# A minibinder against a ubiquitin-like protease family protein

The target is a ubiquitin-like protease family profile domain-containing protein from Physalacriaceae, possibly a single domain of it.

Target sequence: MSSDTTAVPIIVAQYSLRIHPRRTEHWSLAILYSLNEVEIHEVQGMLDTFHYETFRKSTSFLRSVTLCGGCHVGSIPYNLLDAVRKALKDVPVVRHDESWDCQTWVVHALRSLRDFGIIFAHINEARIRQELAEDRERWENGEDAVYERLYGESN

Starting binder: GFVERLYDMHRELGIERFREEAKKLIEEYAKEGNLEFLRALADFLLAHEDDPEELKRGFQIQFGVDFDSDEEVEDFRAVMLAAIEEELNQ

A model of the two together, with the target as the first chain:
Amino acid sequence: MSSDTTAVPIIVAQYSLRIHPRRTEHWSLAILYSLNEVEIHEVQGMLDTFHYETFRKSTSFLRSVTLCGGCHVGSIPYNLLDAVRKALKDVPVVRHDESWDCQTWVVHALRSLRDFGIIFAHINEARIRQELAEDRERWENGEDAVYERLYGESN
Amino acid sequence: GFVERLYDMHRELGIERFREEAKKLIEEYAKEGNLEFLRALADFLLAHEDDPEELKRGFQIQFGVDFDSDEEVEDFRAVMLAAIEEELNQ
């Protein structure tokens, strides 16, 4: 993944869940300023308490032991960051609906972000799920799946 | 749920009383045949040993409970892990 000094990548980051009653993977959106400076946007909580959270990680993006996928979905020019943050905060959070969760939020958030022209044309939910599933399988086999996906030279 | 019960106890009791009550509750849970769940919970606690930020996030995502500080979640983690490991190593 190459870096543009005037824009930053946005990643769908996938985290393994071992004891969650409804999902085996959690999704978040990661704005990746560098490997050591990442801004996370996600839904936390459970069916009756879902809420939007955003924060800067104090540790490296790749350090999370549960991180098992990373799909590069777009590029955010620096001058659009505030607008993107506002758009993400405004994506509806739905409670008490068993068909809605953290992954649904990400899908809806990416649709909202397309209006900014920052999401790659080839990206859709099916492509994201395909790439993250491949990453998960490699991660389960002991590979550095996220690093290889984002910084590897294979295509 | 089980983790929410322990979370509530941790906030209501002093640390020494919580340690005593958590040990009892975990022993009872193990005797009810929940060793597989306790192992998964221990693995979750161990996965975030050096990362209280990720631990707090994980508790929110997996159990819907909200710790106010790094110190609070690490105290909870330490007590829970000690009690669970005692049961798993019997």

Every structure described here, and every gain, loss or lack of change in binding, was computed rather than measured.

## The target's loop around Arg18

The first trial made the substitution Gln62→Glu in the binder's fourth helix, where glutamine lay against target Leu17 and hydrogen-bonded to the backbone of Arg18 and Ile19. The change was predicted to boost binding, and this became the best design so far. Glutamate kept those contacts and also reached the backbone of target His20, although binder Asp43 lost its salt bridge to Arg18 and binder Ile61 left Leu17. A carboxylate accepts hydrogen bonds through both oxygens, which probably suits a loop presenting backbone NH groups.

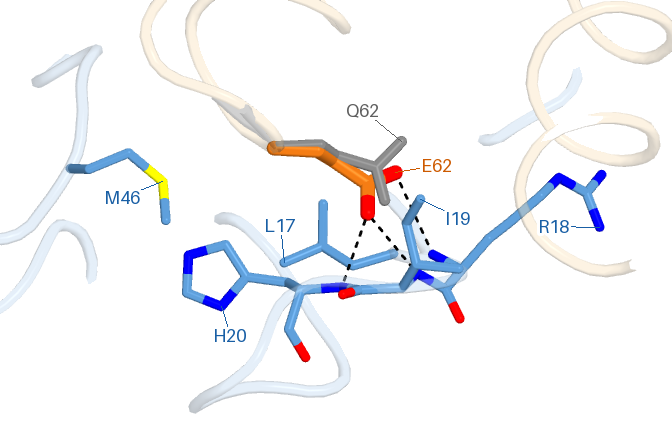
Gln62→Glu beside target Leu17, Arg18, Ile19 and His20, with the old side chain in gray, the new one in orange and target residues in blue. Here and below, any dashes link polar atoms that lie close in one sampled model; the text goes by what most predictions agree on, which may be fewer bonds.

With Glu62 in place, the second trial tested Asp43→Asn in the third helix, where aspartate now only grazed target Arg18. Computed binding went down, so Asp43 stayed. Asparagine grazed Arg18 too, but binder Glu53 and Glu54 lost their hydrogen bonds to target Ser58 and Ser64, respectively. A negative charge near the arginine may help even without a steady salt bridge.

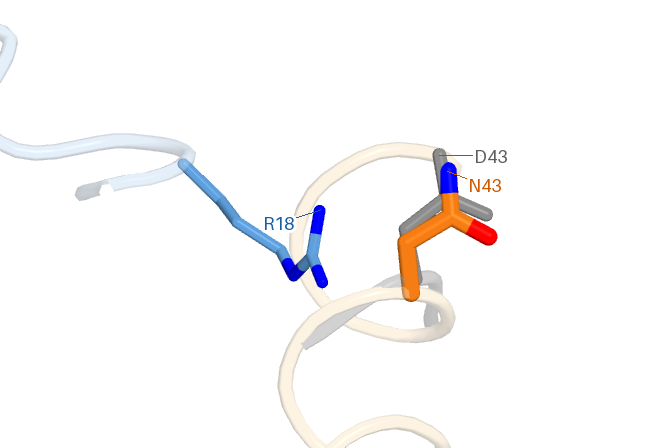
Asp43→Asn beside target Arg18.

## The target's Lys57, Arg18 and Gln44

The third trial introduced Glu54→Arg in the fourth helix, replacing a residue that formed a salt bridge with target Lys57 and a hydrogen bond with Ser64. Computed binding fell sharply, and the substitution was dropped. The binder could not be placed reliably, so its new contacts are unknown. Repulsion between arginine and the target's lysine is a likely cause.

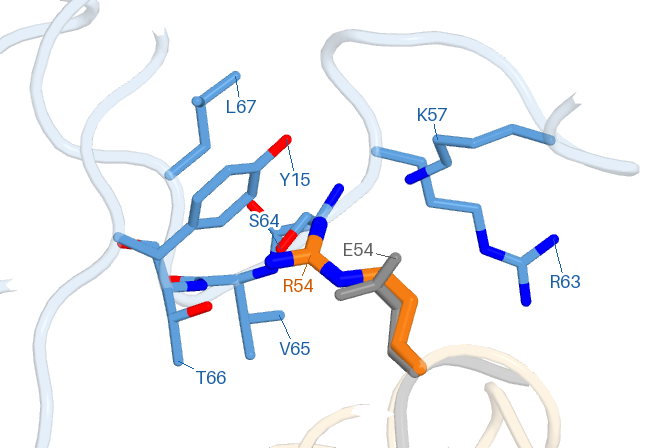
Glu54→Arg, overlaid on the earlier design's pose, near target Lys57, Arg63 and Ser64.

The fourth trial combined Asp43→Glu/Glu62→Pro, altering both the light touch on target Arg18 and the hydrogen bonds to that loop's backbone. The pair was predicted to diminish binding greatly and was discarded, with no dependable model of the complex. Proline lacks a carboxylate and strains helices, making it the likelier culprit, but the two effects were not separated.

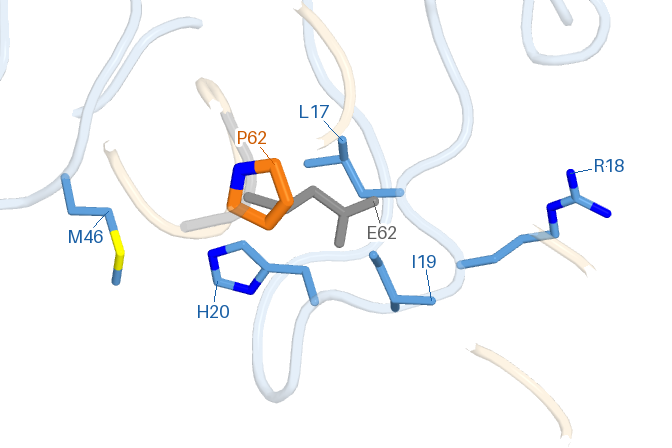
Glu62→Pro beside target Leu17, Arg18, Ile19 and His20.

The fifth trial was Asp51→Gln/Gln60→Thr. Asp51, in a binder loop, brushed target Thr59 and Arg63, while Gln60, in the fourth helix, rested on target Gln44 and shared a backbone hydrogen bond with Gly45. Computed binding went down, and neither substitution was kept. Thr60 preserved those contacts and Gln51 still brushed Arg63, but binder Ala40 and Leu41 came away from target Ile19. Either the lost charge or threonine's poor fit to helices could be responsible.

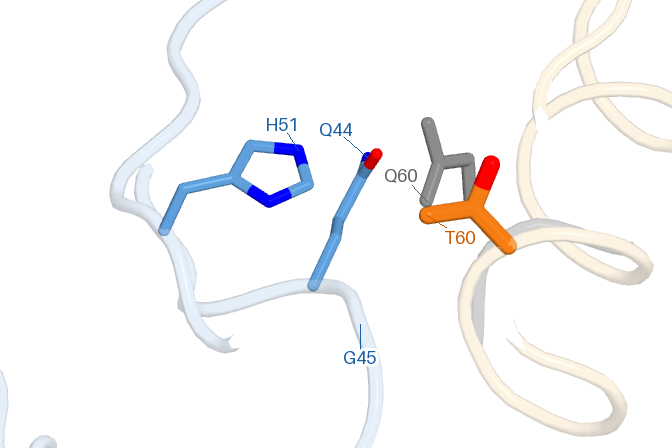
Gln60→Thr near target Gln44, Gly45 and His51.

## The strands around the target's Glu42

The sixth trial made Arg57→Tyr in the fourth helix. Arginine lay against target Tyr15 and Phe55 and formed a salt bridge with Glu42. Tyrosine was predicted to diminish binding and was not adopted. It kept the aromatic contacts and hydrogen-bonded to target His26 and Glu42, but the salt bridge was gone, as was binder Gln60's backbone bond to target Gly45. New contacts elsewhere, including a salt bridge from binder Asp51 to target Arg63, apparently did not compensate.

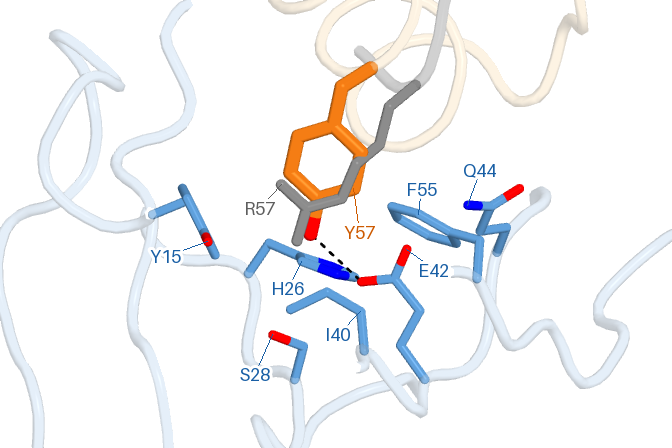
Arg57→Tyr among target Tyr15, His26, Glu42 and Phe55.

In the seventh trial, Leu41→Phe/Arg57→Lys changed the same arginine together with a third-helix leucine that touched target Ile19. Computed binding went down steeply, so both original residues stayed. No reliable arrangement of the complex emerged. Phenylalanine might crowd Ile19, or lysine might be a poor stand-in for arginine; this trial could not distinguish the two.

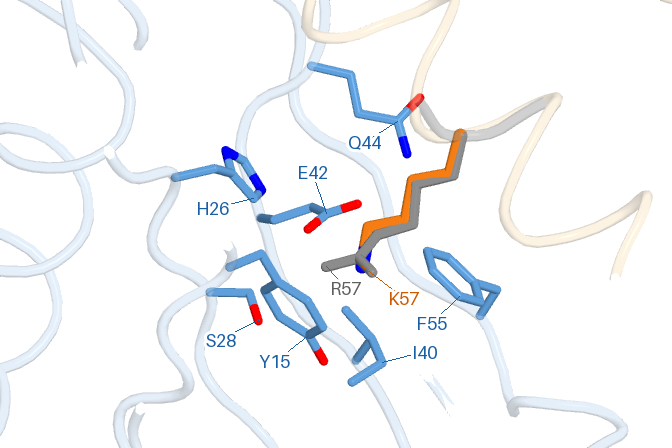
Arg57→Lys, overlaid on the earlier design's pose, near target Tyr15, Glu42 and Phe55.

## The target's stretch from Lys57 to Val65

The eighth trial, Glu54→Lys, returned to the binder's partner for target Lys57 and Ser64. It was predicted to diminish binding severely and was rejected. As with arginine here, the binder's placement was uncertain. That both positive residues fared alike suggests that charge matters at this position, though no neutral residue was tested.

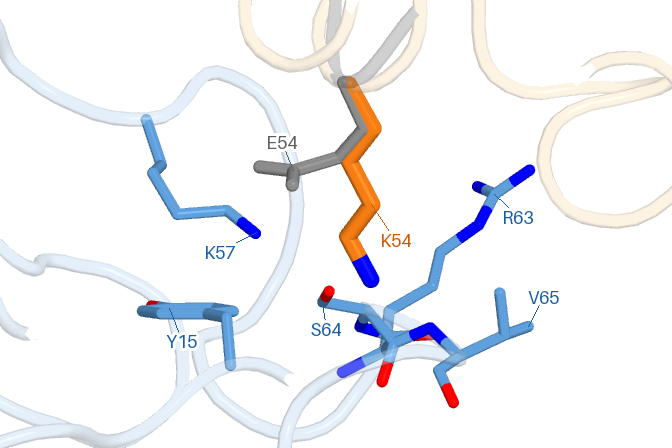
Glu54→Lys, overlaid on the earlier design's pose, near target Lys57, Arg63 and Ser64.

The ninth trial put Ala47→Pro into the third helix, where alanine lightly touched target Arg18 and Val65. Computed binding dropped, and alanine was retained. Proline sat more firmly against Val65, but binder Ala40 and Leu41 lost contact with target Ile19. Because proline cannot donate a backbone hydrogen bond, it may have distorted the helix carrying those residues.

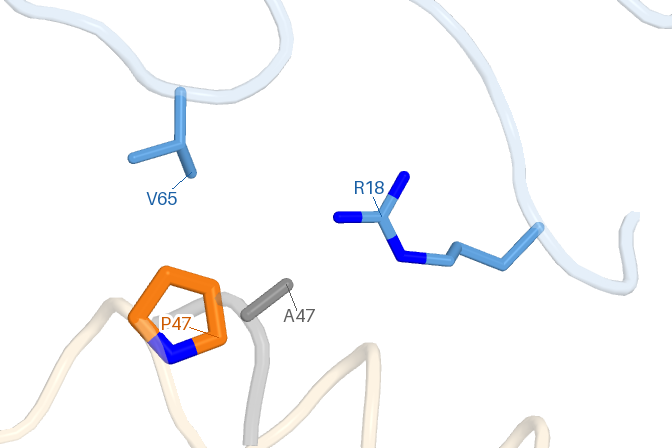
Ala47→Pro near target Arg18 and Val65.

Glu53→Lys, the tenth trial, replaced a fourth-helix glutamate that hydrogen-bonded to the backbone and side chain of target Ser58. The substitution was predicted to diminish binding and was set aside. Lysine found no lasting partner, and binder Glu54 lost its bond to target Ser64. A positive charge is plausibly unwelcome so close to the target's Arg56 and Lys57.

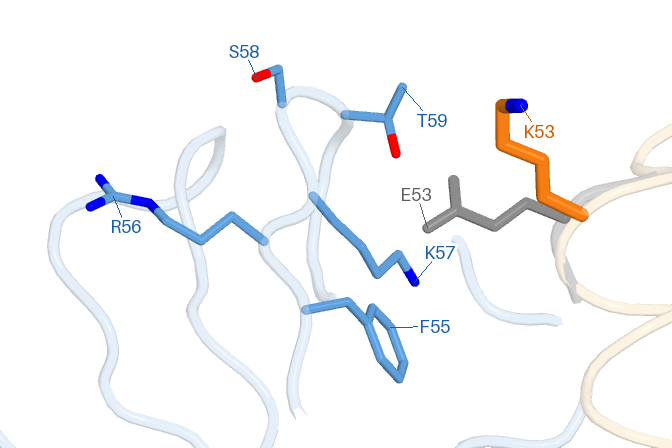
Glu53→Lys beside target Arg56, Lys57, Ser58 and Thr59.

## The target's Tyr15, Phe55 and Gln44

The eleventh trial tested Arg57→Ser, at the binder position that reached target Tyr15, Phe55 and Glu42. Computed binding went far down, and arginine remained. There was no trustworthy structure to inspect, but serine is uncharged and probably too short to reach these partners.

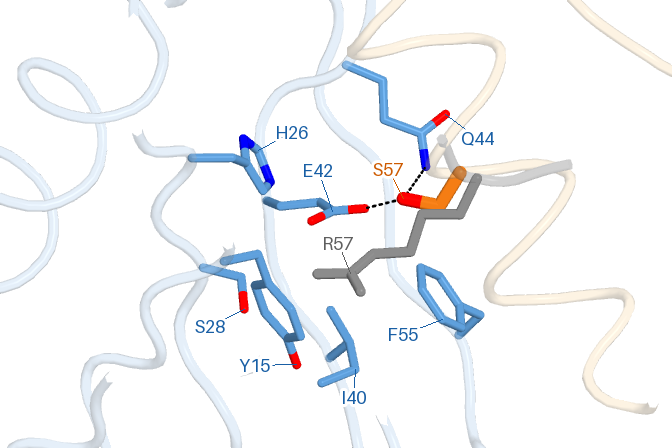
Arg57→Ser near target Tyr15, Glu42 and Phe55.

The twelfth trial, Arg57→Thr, offered the same target residues a small, branched side chain. It too was predicted to diminish binding greatly and was discarded, again without a clear placement. Threonine's extra methyl group presumably replaces neither the reach nor the charge of arginine.

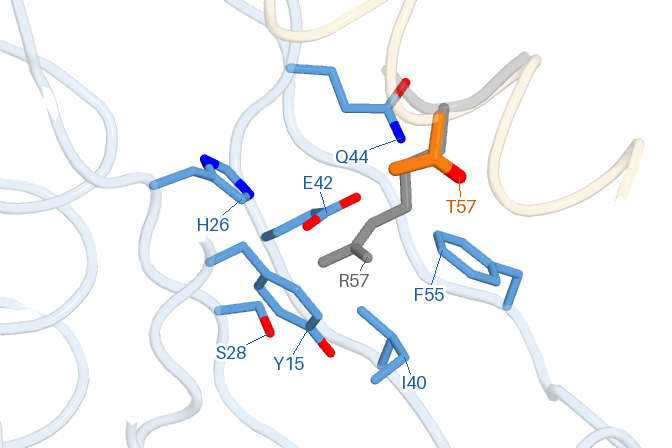
Arg57→Thr near target Tyr15, Glu42 and Phe55.

The thirteenth trial paired Gly58→Met/Gln60→Ala in the fourth helix. Glycine had no stable contact with the target, while glutamine touched target Gln44 and bonded through its backbone to Gly45. Computed binding went up, and both substitutions joined Glu62 in the best design so far. Met58 skimmed target Ser16, Leu17 and Thr66, Ala60 kept the glutamine's contacts, and binder Ile61 settled against Gln44. A backbone hydrogen bond needs no long side chain, and both new residues favor helices, so a steadier helix is one possible explanation. Neither substitution can be credited alone.

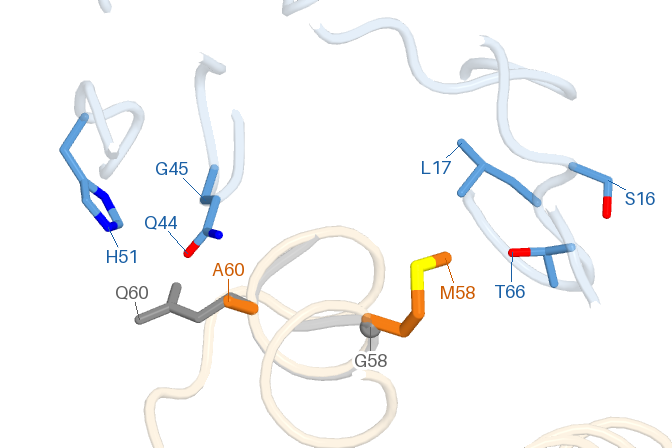
Gly58→Met/Gln60→Ala near target Ser16, Leu17, Gln44, Gly45 and Thr66.

## The target's Leu17 and Ile19

The fourteenth trial made Ala40→Met in the third helix, where alanine only just reached target Arg18 and Ile19. Computed binding was essentially unchanged, and Ala40 stayed. Methionine made fuller contact with Ile19, but that gain may have been offset by the cost of immobilizing a flexible side chain.

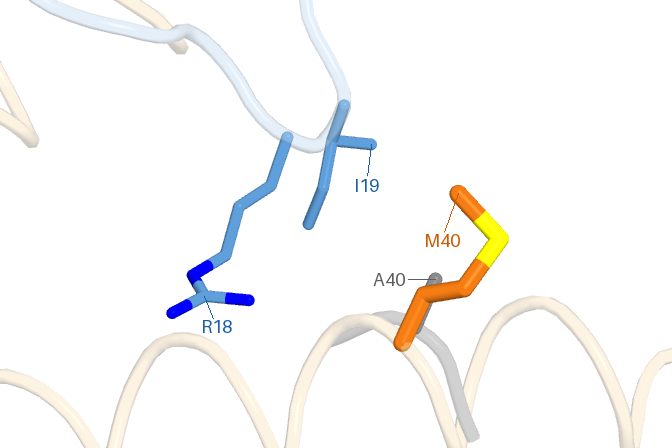
Ala40→Met beside target Arg18 and Ile19.

In the fifteenth trial, Met58→Trp enlarged the residue that skimmed target Ser16, Leu17 and Thr66. This was predicted to diminish binding, so methionine was kept. Tryptophan pressed against target Tyr15, Leu17 and His26, while binder Glu53 lost its hold on target Ser58. The bulky ring may have nudged the helix out of its preferred position.

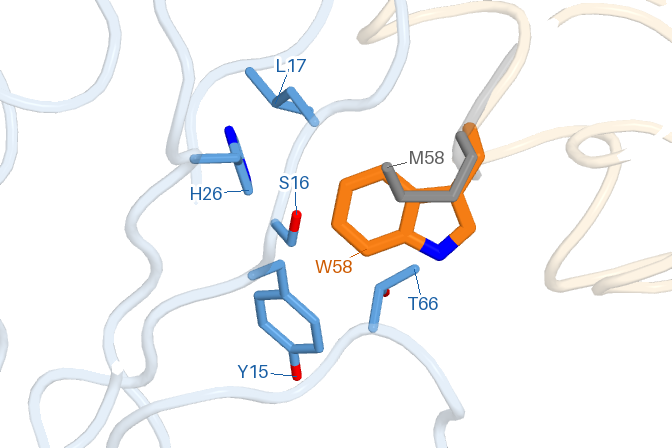
Met58→Trp near target Tyr15, Leu17 and His26.

The sixteenth trial, Phe63→Ala, removed a fourth-helix ring that rested on target Ile19. Computed binding rose, making this the best design so far. Alanine merely brushed target Met46, but binder Phe44 and Glu62 now lay against Ile19, suggesting that the smaller residue let the target's loop settle more snugly. Binder Arg57 also came close to the like-charged target Lys57, and binder Glu53 let go of target Ser58. The Ser58 contacts were therefore dispensable here, and their loss alone may not explain earlier declines.

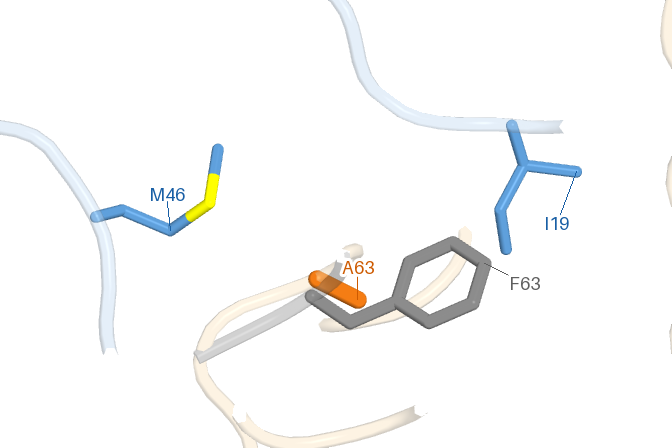
Phe63→Ala near target Ile19 and Met46.

The seventeenth trial was Glu62→Lys. Glutamate by now touched target Leu17, Ile19 and His20 and hydrogen-bonded to the backbone from Arg18 to His20. Lysine was predicted to diminish binding sharply and was rejected. It still touched Leu17 and Ile19, but bonded only to Leu17's backbone. Binder Phe44 left target Arg18, while binder Ala47 and His48 gained contact with target Val65. Lysine's side chain donates hydrogen bonds instead of accepting them, so it probably could not satisfy the loop as glutamate or glutamine did.

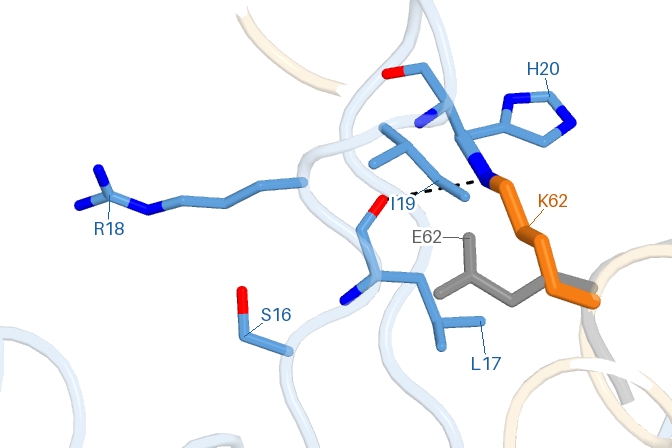
Glu62→Lys beside target Leu17, Arg18, Ile19 and His20.

## The target's Glu42 and its aromatic neighbors

The eighteenth trial tested Arg57→Lys alone, at the binder's contact with target Tyr15, Phe55 and Glu42. Computed binding went down steeply, and arginine was retained. Lysine kept the salt bridge and the contact with Phe55 but lost Tyr15, and binder Phe44 again left target Arg18. Charge alone thus seems insufficient. Arginine's flat guanidinium group probably suits the aromatic surface, which would also explain why flat, uncharged tyrosine cost less than lysine, serine or threonine.

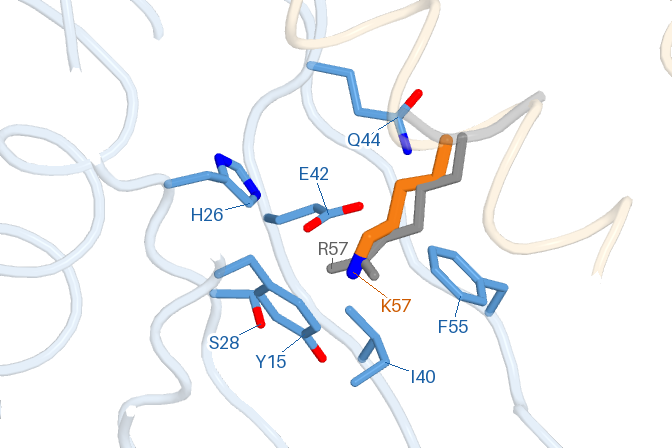
Arg57→Lys near target Tyr15, Glu42 and Phe55.

## The whole interface

The best design overall came from the sixteenth trial and carried Gly58→Met/Gln60→Ala/Gln62→Glu/Phe63→Ala. Its predicted binding was far better than that of the starting binder, and its interface was modelled with confidence.

Final binder: GFVERLYDMHRELGIERFREEAKKLIEEYAKEGNLEFLRALADFLLAHEDDPEELKRMFAIEAGVDFDSDEEVEDFRAVMLAAIEEELNQ

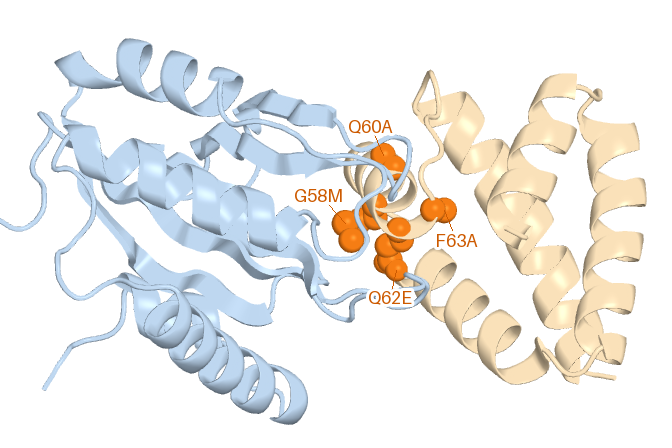
The final complex, with the target in pale blue, the binder in pale orange and the side chains that differ from the start as orange spheres.

The predictions favor a binder anchored by charged residues on its fourth helix: glutamate at 54 facing target Lys57 and Ser64, arginine at 57 joining target Glu42, Tyr15 and Phe55, and glutamate at 62 bonding to the target's backbone from Arg18 to His20. Hydrophobic residues supported these in the final model, with binder Phe37, Leu41 and Phe44 around target Ile19, and binder Ile61 against target His26 and Gln44.

Alanine is favored over phenylalanine at binder position 63. It also suffices at 60, where the backbone bonds to target Gly45, at least when accompanied by methionine at 58. The predictions argue against positive charge at binder positions 53, 54 and 62, any of the tested replacements for Arg57, asparagine at 43, tryptophan at 58, and proline in the contacting helices.